# Fitting a nanobody to ribosomal RNA small subunit methyltransferase E

This site on ribosomal RNA small subunit methyltransferase E, from Alphaproteobacteria, posed a problem of mixed chemistry. Its loops and helix scattered small hydrophobic patches among lysines, amides and acids, so a binder had to cover the patches without stranding polar groups away from water. All structures were computed, and every effect on binding was a prediction from the modelled interface, not a measurement.

Target sequence, possibly one domain of the protein: MSYKNIPRLYINKALKSDLEILLEVKDTHYLRNVLRLKDKNILRVFNGVDGEWEALILDRFCKKIKCVKKNKEQSFTEGPCLYFSLIKGHNLRWLLEKATELGVKELQPIITDRVNIRSFNYQKAVTHLKESSQVSERLDLPKLYQLKTLKEALLELKNKSQKAIFCNESRNDVYLSNYLTNNFSKKISFIVGPEGGFSDKEIKFIKAQPNIQSVKIHDRILRAETAVVLIISIYKNFLITESKVN

Starting nanobody: QVQLQESGGGLVQAGGSLRLSCAASGRTFDRLDMGWFRQAPGKEREFVTAIYGITDYPNYADSVKGRFTISRDNAKNTAYLQMNSLKPEDTAVYYCAGGLGGIEELEEGFAYWGQGTQVTVSS

The two are predicted to dock like this:
Amino acid sequence: MSYKNIPRLYINKALKSDLEILLEVKDTHYLRNVLRLKDKNILRVFNGVDGEWEALILDRFCKKIKCVKKNKEQSFTEGPCLYFSLIKGHNLRWLLEKATELGVKELQPIITDRVNIRSFNYQKAVTHLKESSQVSERLDLPKLYQLKTLKEALLELKNKSQKAIFCNESRNDVYLSNYLTNNFSKKISFIVGPEGGFSDKEIKFIKAQPNIQSVKIHDRILRAETAVVLIISIYKNFLITESKVN
Amino acid sequence: QVQLQESGGGLVQAGGSLRLSCAASGRTFDRLDMGWFRQAPGKEREFVTAIYGITDYPNYADSVKGRFTISRDNAKNTAYLQMNSLKPEDTAVYYCAGGLGGIEELEEGFAYWGQGTQVTVSS
Repeated sequence: MSYKNIPRLYINKALKSDLEILLEVKDTHYLRNVLRLKDKNILRVFNGVDGEWEALILDRFCKKIKCVKKNKEQSFTEGPCLYFSLIKGHNLRWLLEKATELGVKELQPIITDRVNIRSFNYQKAVTHLKESSQVSERLDLPKLYQLKTLKEALLELKNKSQKAIFCNESRNDVYLSNYLTNNFSKKISFIVGPEGGFSDKEIKFIKAQPNIQSVKIHDRILRAETAVVLIISIYKNFLITESKVN
Repeated sequence: QVQLQESGGGLVQAGGSLRLSCAASGRTFDRLDMGWFRQAPGKEREFVTAIYGITDYPNYADSVKGRFTISRDNAKNTAYLQMNSLKPEDTAVYYCAGGLGGIEELEEGFAYWGQGTQVTVSS
């Protein structure tokens, strides 16, 4: 089996040569029942800071593994920061998983006027980020910040002098891809609203910020989670092609 | 391998101040969440504060808000805990911890630990 086809597991423990690790019940279940592995099978393990390691399963119930050798040095995903309004739980899981797979760097949940959900389960969200990172070639997790109001988030962007792109459905805005052709930067943030959109008060407030550029992303009205996929995909294509030009 | 070493503990009068340091080895310091936990005699280890990753955003347990300040210096691979207005109930062994971008306040979110430094606050 080629190295890239070997299954991957995120482990929240230090990784070093010859270290034996006793797995948590959920990870044992994942290896046995989802991946259908057993003793003498190998997997790739990573923890976001120690690189990617080959590990040997030591028993038929997948309770213990042994780190054998490091095959990749640690790297960190280049990608955008995504400010997203809370959405319904199933759709939030999908958004987080796809953003992670597509290479988002940082995730900032925000509360906006028209959200239906006003609380955020940080622990559940982190679990979704880990699961999505395991099934991709990603060596790190996206950073997932504590929930903020829109006002707090915009003040923070202003204080850090960071550019942000407001993904709004105004017909007078340029398309995102046209904007990025002349204005691409590795330090861009994106702001996406809930399915009900931003309120008029919120739109006025956002557009008054000098560091925020309003764009449109599609000729159809998109669900929030679909908009996120499109935005990250467009940005990553610019990032990838810019890196290869030189 | 990330290794953590605390310093700056000691004996102080109630109302006094101490500054703890946590020196980290390795070249991934700026990607770690840096946290402080404490364990008083006969009690379970509890979260005190953390400063998260690239953003340097701090989080504090309610019992220390306004009195303790966490900071980090990525150039020196060092995290700091400034403790002011110390109370006898702050007496504990203080542990520095390095997080892997997981659960913010739980011990399970921190993979690297120092050996601890004693802080004793006399009344």

Numbering ran sequentially along each chain, with no antibody scheme. All substitutions were in the binder, each step starting from the running best.

## Step 1: I103Q and Y112W

In CDR3, I103 only grazed the target's Q123, while Y112 lay against the target's A14 and V49 and hydrogen-bonded to N47 and D50. After both substitutions, the modelled interface was plausibly more stable, and the variant became the running best.

Q103 packed against Q123, a reasonable partner for an amide, while W112 kept only A14. The pose shifted: binder D30 and G53 gained backbone hydrogen bonds to target K143, and binder I54 met target L141, though binder T55 and A111 lost contacts. This reseating may have explained the gain, but neither substitution could be credited alone.

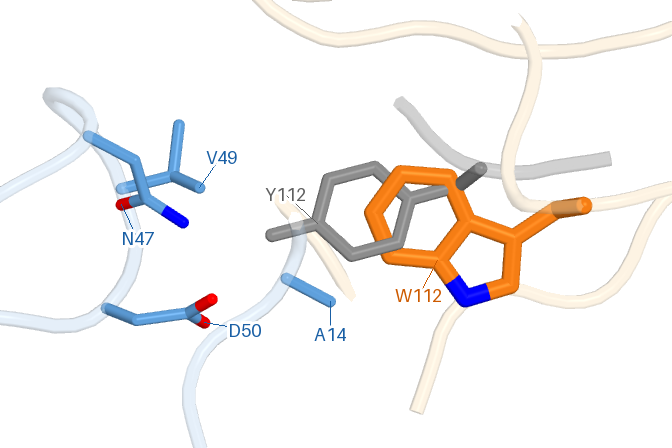
Y112W, with the old side chain gray, the new one orange, and target residues A14, N47, V49 and D50 blue. The close-ups each come from a single predicted structure, whose polar contacts are dashed; only those that persist from model to model count as bonds in the text.

## Step 2: G101L

G101, in CDR3, made a backbone hydrogen bond to the target's K130. With leucine there, the binder was predicted to grip more loosely than the running best, which stayed in place.

L101 reached the target's L141, but the K130 bond disappeared and binder W112 left target A14. Glycine probably allowed a close approach or backbone shape that leucine could not match.

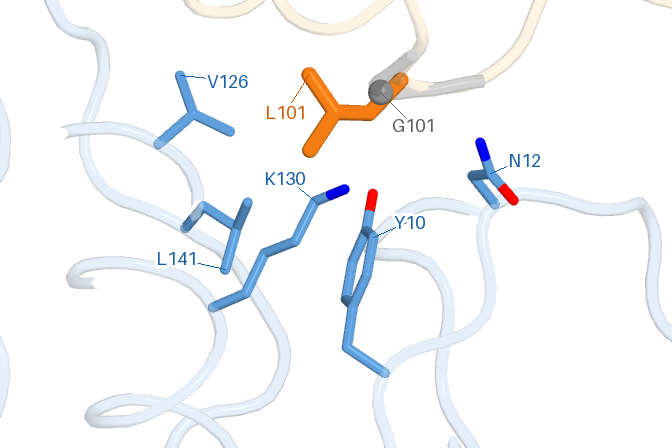
G101L beside target Y10, N12, V126, K130 and L141.

## Step 3: E104I

E104, in CDR3, sat near the like charge of the target's E24. The E104I variant was dropped, with far worse predicted binding.

It could not be placed reliably on the target. Removing a repulsion should have helped, so the contacts did not explain the loss. Branched, hydrophobic isoleucine may have suited this polar spot or the loop's shape poorly.

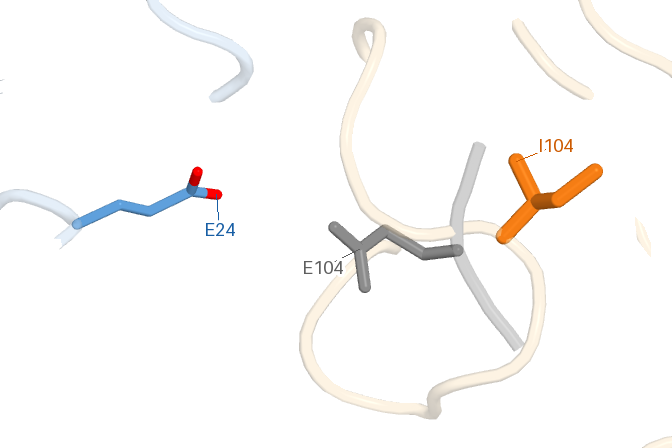
E104I near target E24.

## Step 4: I54L

In CDR2, I54 rested on the target's L141 and shared a backbone-to-backbone hydrogen bond with L144. I54L left predicted binding essentially where it was, and isoleucine stayed.

L54 preserved both interactions and added target V126, while binder D30 lost its backbone bond to target K143. The hydrophobic patch apparently accepted either isomer, and the main-chain bond needed no particular side chain.

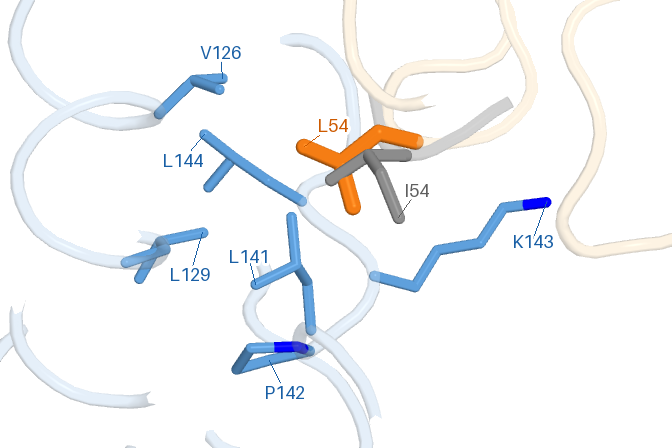
I54L among target V126, L141, K143 and L144.

## Step 5: T28Y

T28, in CDR1, made only glancing contact with the target's F76. The computed consequence of T28Y for complex formation was a gain, and it joined the running best.

Y28 spread across the target's V49, Q74 and F76. Its ring probably covered nonpolar surface beyond threonine's reach, enough to outweigh a lost salt bridge between binder D56 and target K143.

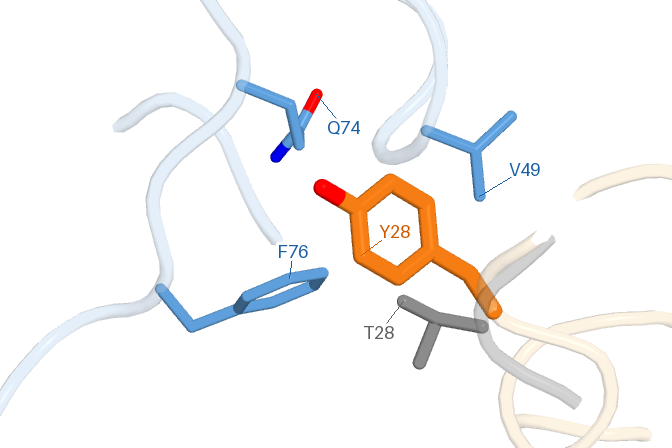
T28Y with target V49, Q74 and F76.

## Step 6: G101L

With Y28 now present, binder G101 still hydrogen-bonded through its backbone to target K130. The predicted interface after G101L was far less stable, and the substitution was discarded.

No dependable pose emerged, leaving no contacts to inspect. The result again suggested that the loop accommodated leucine poorly here.

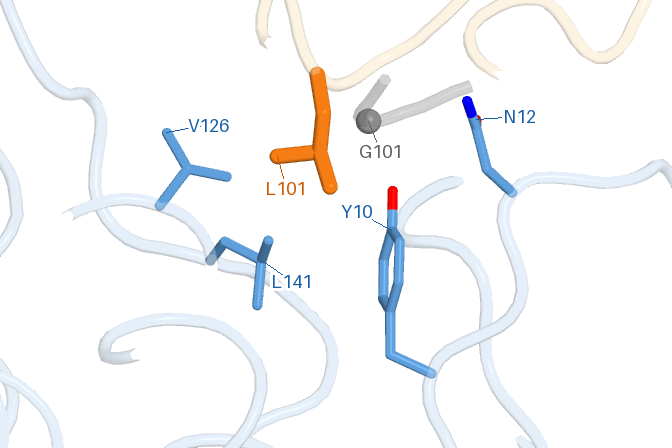
G101L near target Y10, N12, V126 and L141.

## Step 7: F110Y

F110, in CDR3, had no consistent contact with the target. Once it became tyrosine, the binder was expected to hold on far more loosely than the running best, so phenylalanine remained.

The binding position became uncertain, which no direct contact explained. F110 may have supported CDR3 from within the nanobody, where an added hydroxyl could be costly.

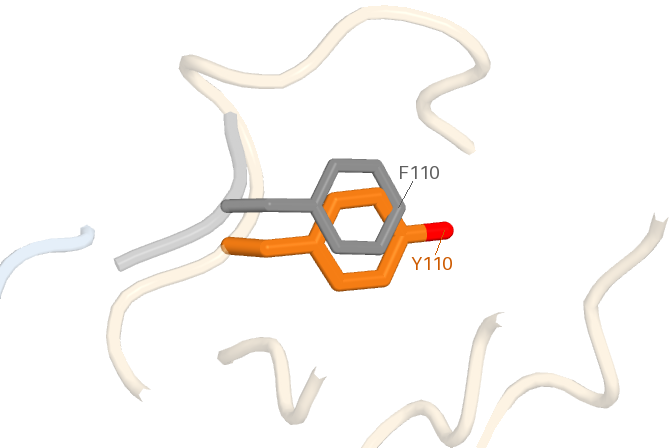
F110Y, with no target residue close enough to draw.

## Step 8: Y28K and P58V

Y28 covered the target's V49, Q74 and F76, while P58, in CDR2, brushed the target's Q146. This variant was rejected, as it was predicted to bind far worse.

It yielded no trustworthy complex. Lysine removed the aromatic cover and valine removed proline's backbone restraint; either or both could have been responsible.

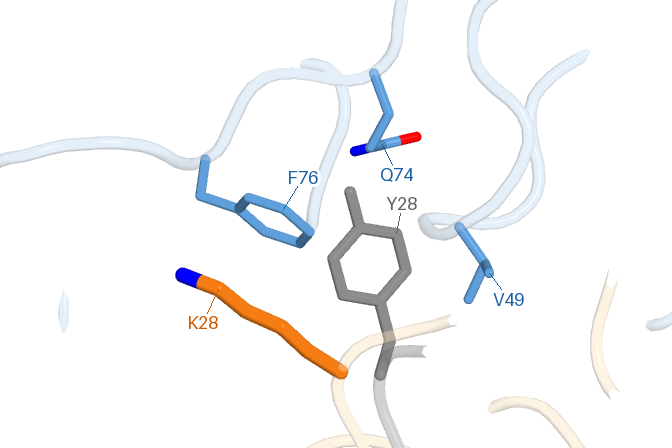
Y28K beside target V49, Q74 and F76.

## Step 9: I54L and G101L

Binder I54 engaged target L141 and the L144 backbone, and binder G101 bonded to target K130. Together, the substitutions pushed predicted binding downward, and neither was kept.

L101 took over the L141 packing and L144 backbone bond, adding a backbone hydrogen bond to target Y122. L54 moved to target E106, and binder D30 and G53 lost their bonds to target K143. Since I54L alone had been neutral, L101 was the likelier cause, apparently displacing CDR2.

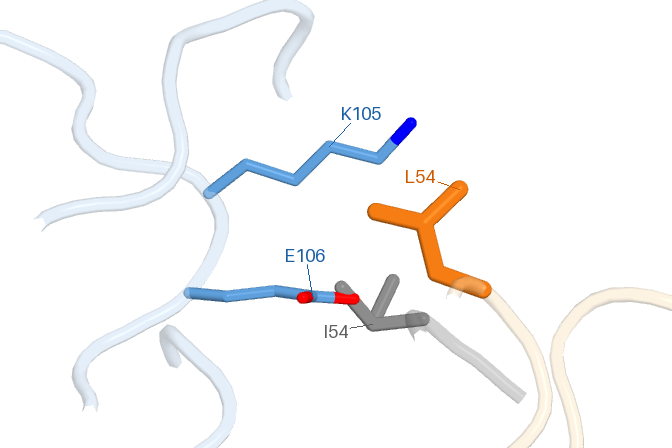
I54L near target K105 and E106, with the old binder laid onto the new pose.

## Step 10: G101L and Q103Y

Binder G101 bonded to target K130, while binder Q103 packed on target Q123 and V126 and hydrogen-bonded to the Q123 backbone. The pair brought a predicted loss in complex formation and was set aside.

The pose shifted, with L101 on target L141 and Y103 on target Y122, and both made backbone bonds to Y122 and L144. Binder R31 and D33 engaged target K143 in place of D30 and G53, and binder L100 traded target N12 for G48. The new arrangement seemed a poorer fit, though Q103Y's own effect was not isolated.

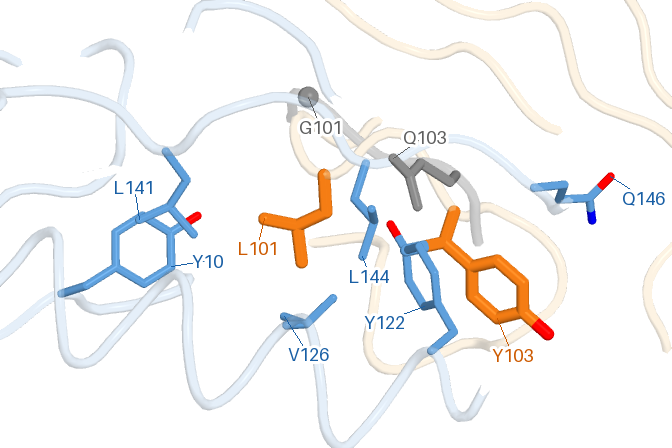
G101L and Q103Y near target Y122, V126, L141 and L144, with the old binder laid onto the new pose.

## Step 11: T55Q and G102D

T55, in CDR2, skimmed the target's Y122, V126, L144, Y145 and Q146, and G102, in CDR3, lightly touched the target's N12. With both replaced, the computed interface was far less stable, and the running best stood.

No convincing pose was found. Both substitutions added bulk, and aspartate added charge while restricting the backbone. Crowding was plausible, but could not be assigned to either position.

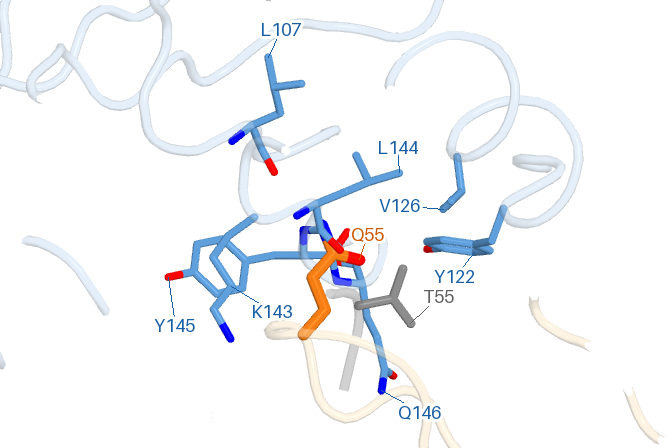
T55Q near target Y122, V126, L144, Y145 and Q146, with the variant laid onto the earlier design's pose.

## Step 12: I54L

In the design carrying Y28, binder I54 still contacted target L141 and the L144 backbone. With I54L, the predicted grip was about as tight as that of the running best, which was retained.

L54 again kept those interactions and reached target V126. The added contact brought no evident benefit, suggesting that isoleucine already served this patch adequately.

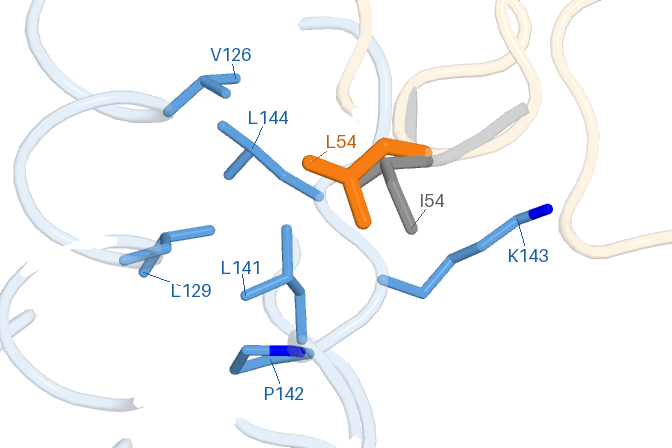
I54L among target V126, L129, L141 and L144.

## Step 13: L100V

L100, in CDR3, lay against the target's N12, K13, N47 and V49. The L100V variant was a keeper, predicted to bind better, and became the running best.

V100 gave up K13, kept the other contacts and made a backbone hydrogen bond to target Y10, as L100 had in the starting design. Binder D30 gained a salt bridge to target K143, binder L32 packed on target V49, and binder E104 hydrogen-bonded to target N12. The shorter side chain probably let the loops settle more snugly.

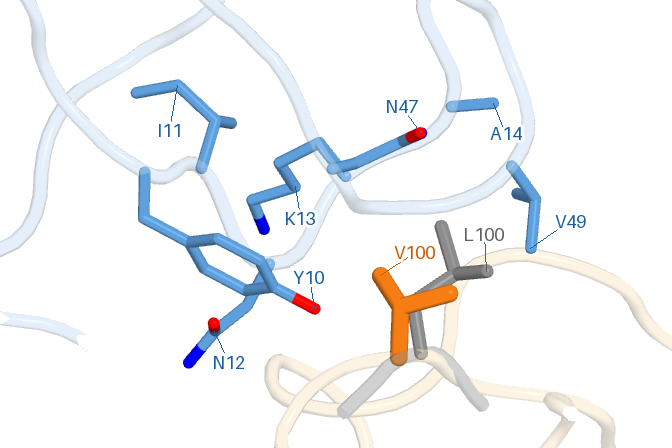
L100V among target Y10, N12, K13, N47 and V49.

## Step 14: G101L and W112Y

Binder G101 held its bond to target K130, and binder W112 rested on target A14. These substitutions drove predicted binding sharply downward and were not adopted.

L101 packed on target Y10, K130 and L141 but lost the hydrogen bond, while Y112 kept A14 and bonded to target D50. At target K143, binder I54 and D56 gained contacts, but D30 lost its salt bridge and R31 its packing. G101L's history made it the likelier cause, though W112Y may have contributed.

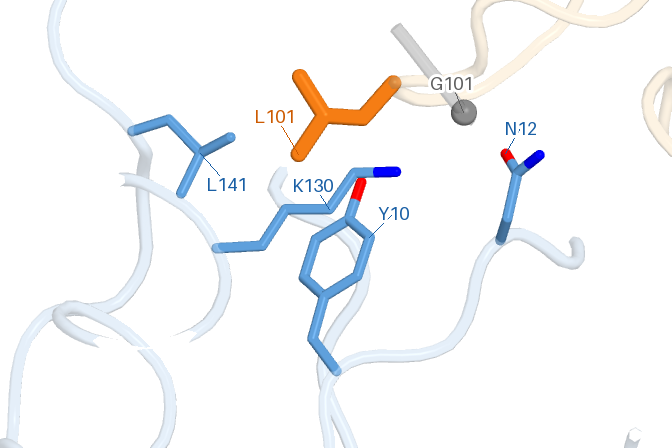
G101L beside target Y10, N12, K130 and L141.

## The resulting design

The best design carried T28Y, L100V, I103Q and Y112W. It was predicted to bind far better than the start, although confidence in its interface was only moderate.

Its sequence: QVQLQESGGGLVQAGGSLRLSCAASGRYFDRLDMGWFRQAPGKEREFVTAIYGITDYPNYADSVKGRFTISRDNAKNTAYLQMNSLKPEDTAVYYCAGGVGGQEELEEGFAWWGQGTQVTVSS

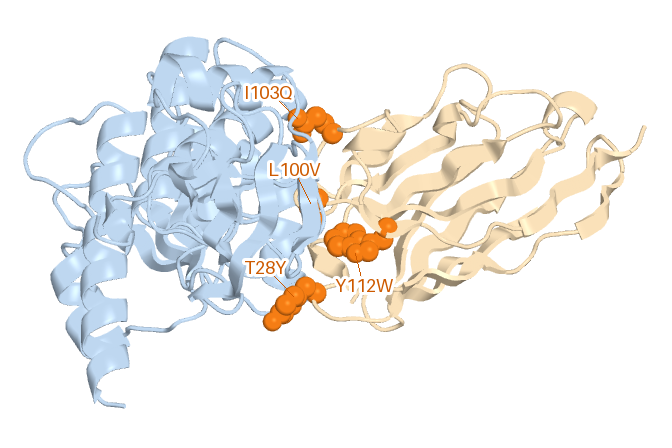
The whole complex, with the target pale blue, the binder pale orange, and side chains differing from the start as orange spheres.

## What this target wanted

The predictions favored an aromatic ring at binder position 28, covering target V49, Q74 and F76, and compact valine at 100, against target N12, N47 and V49. Binder position 54 accepted isoleucine or leucine on the target's L141 patch. Glutamine at 103 and tryptophan at 112 were supported only as a pair.

Backbone hydrogen bonds ran through the modelled interface, linking binder D30 and G53 to target K143, I54 to L144, V100 to Y10, and G101 to K130. Salt bridges joined binder D30 to target K143 and binder R31 to target D140, though these binder charges were never varied.

The predictions argued against leucine at binder position 101, where glycine prevailed in every background, and against E104I and F110Y. Y28K with P58V, and T55Q with G102D, were disfavored as pairs. Overall, they favored covering the hydrophobic patch that CDR1 could reach while keeping the middle of CDR3 small and its backbone bonds intact.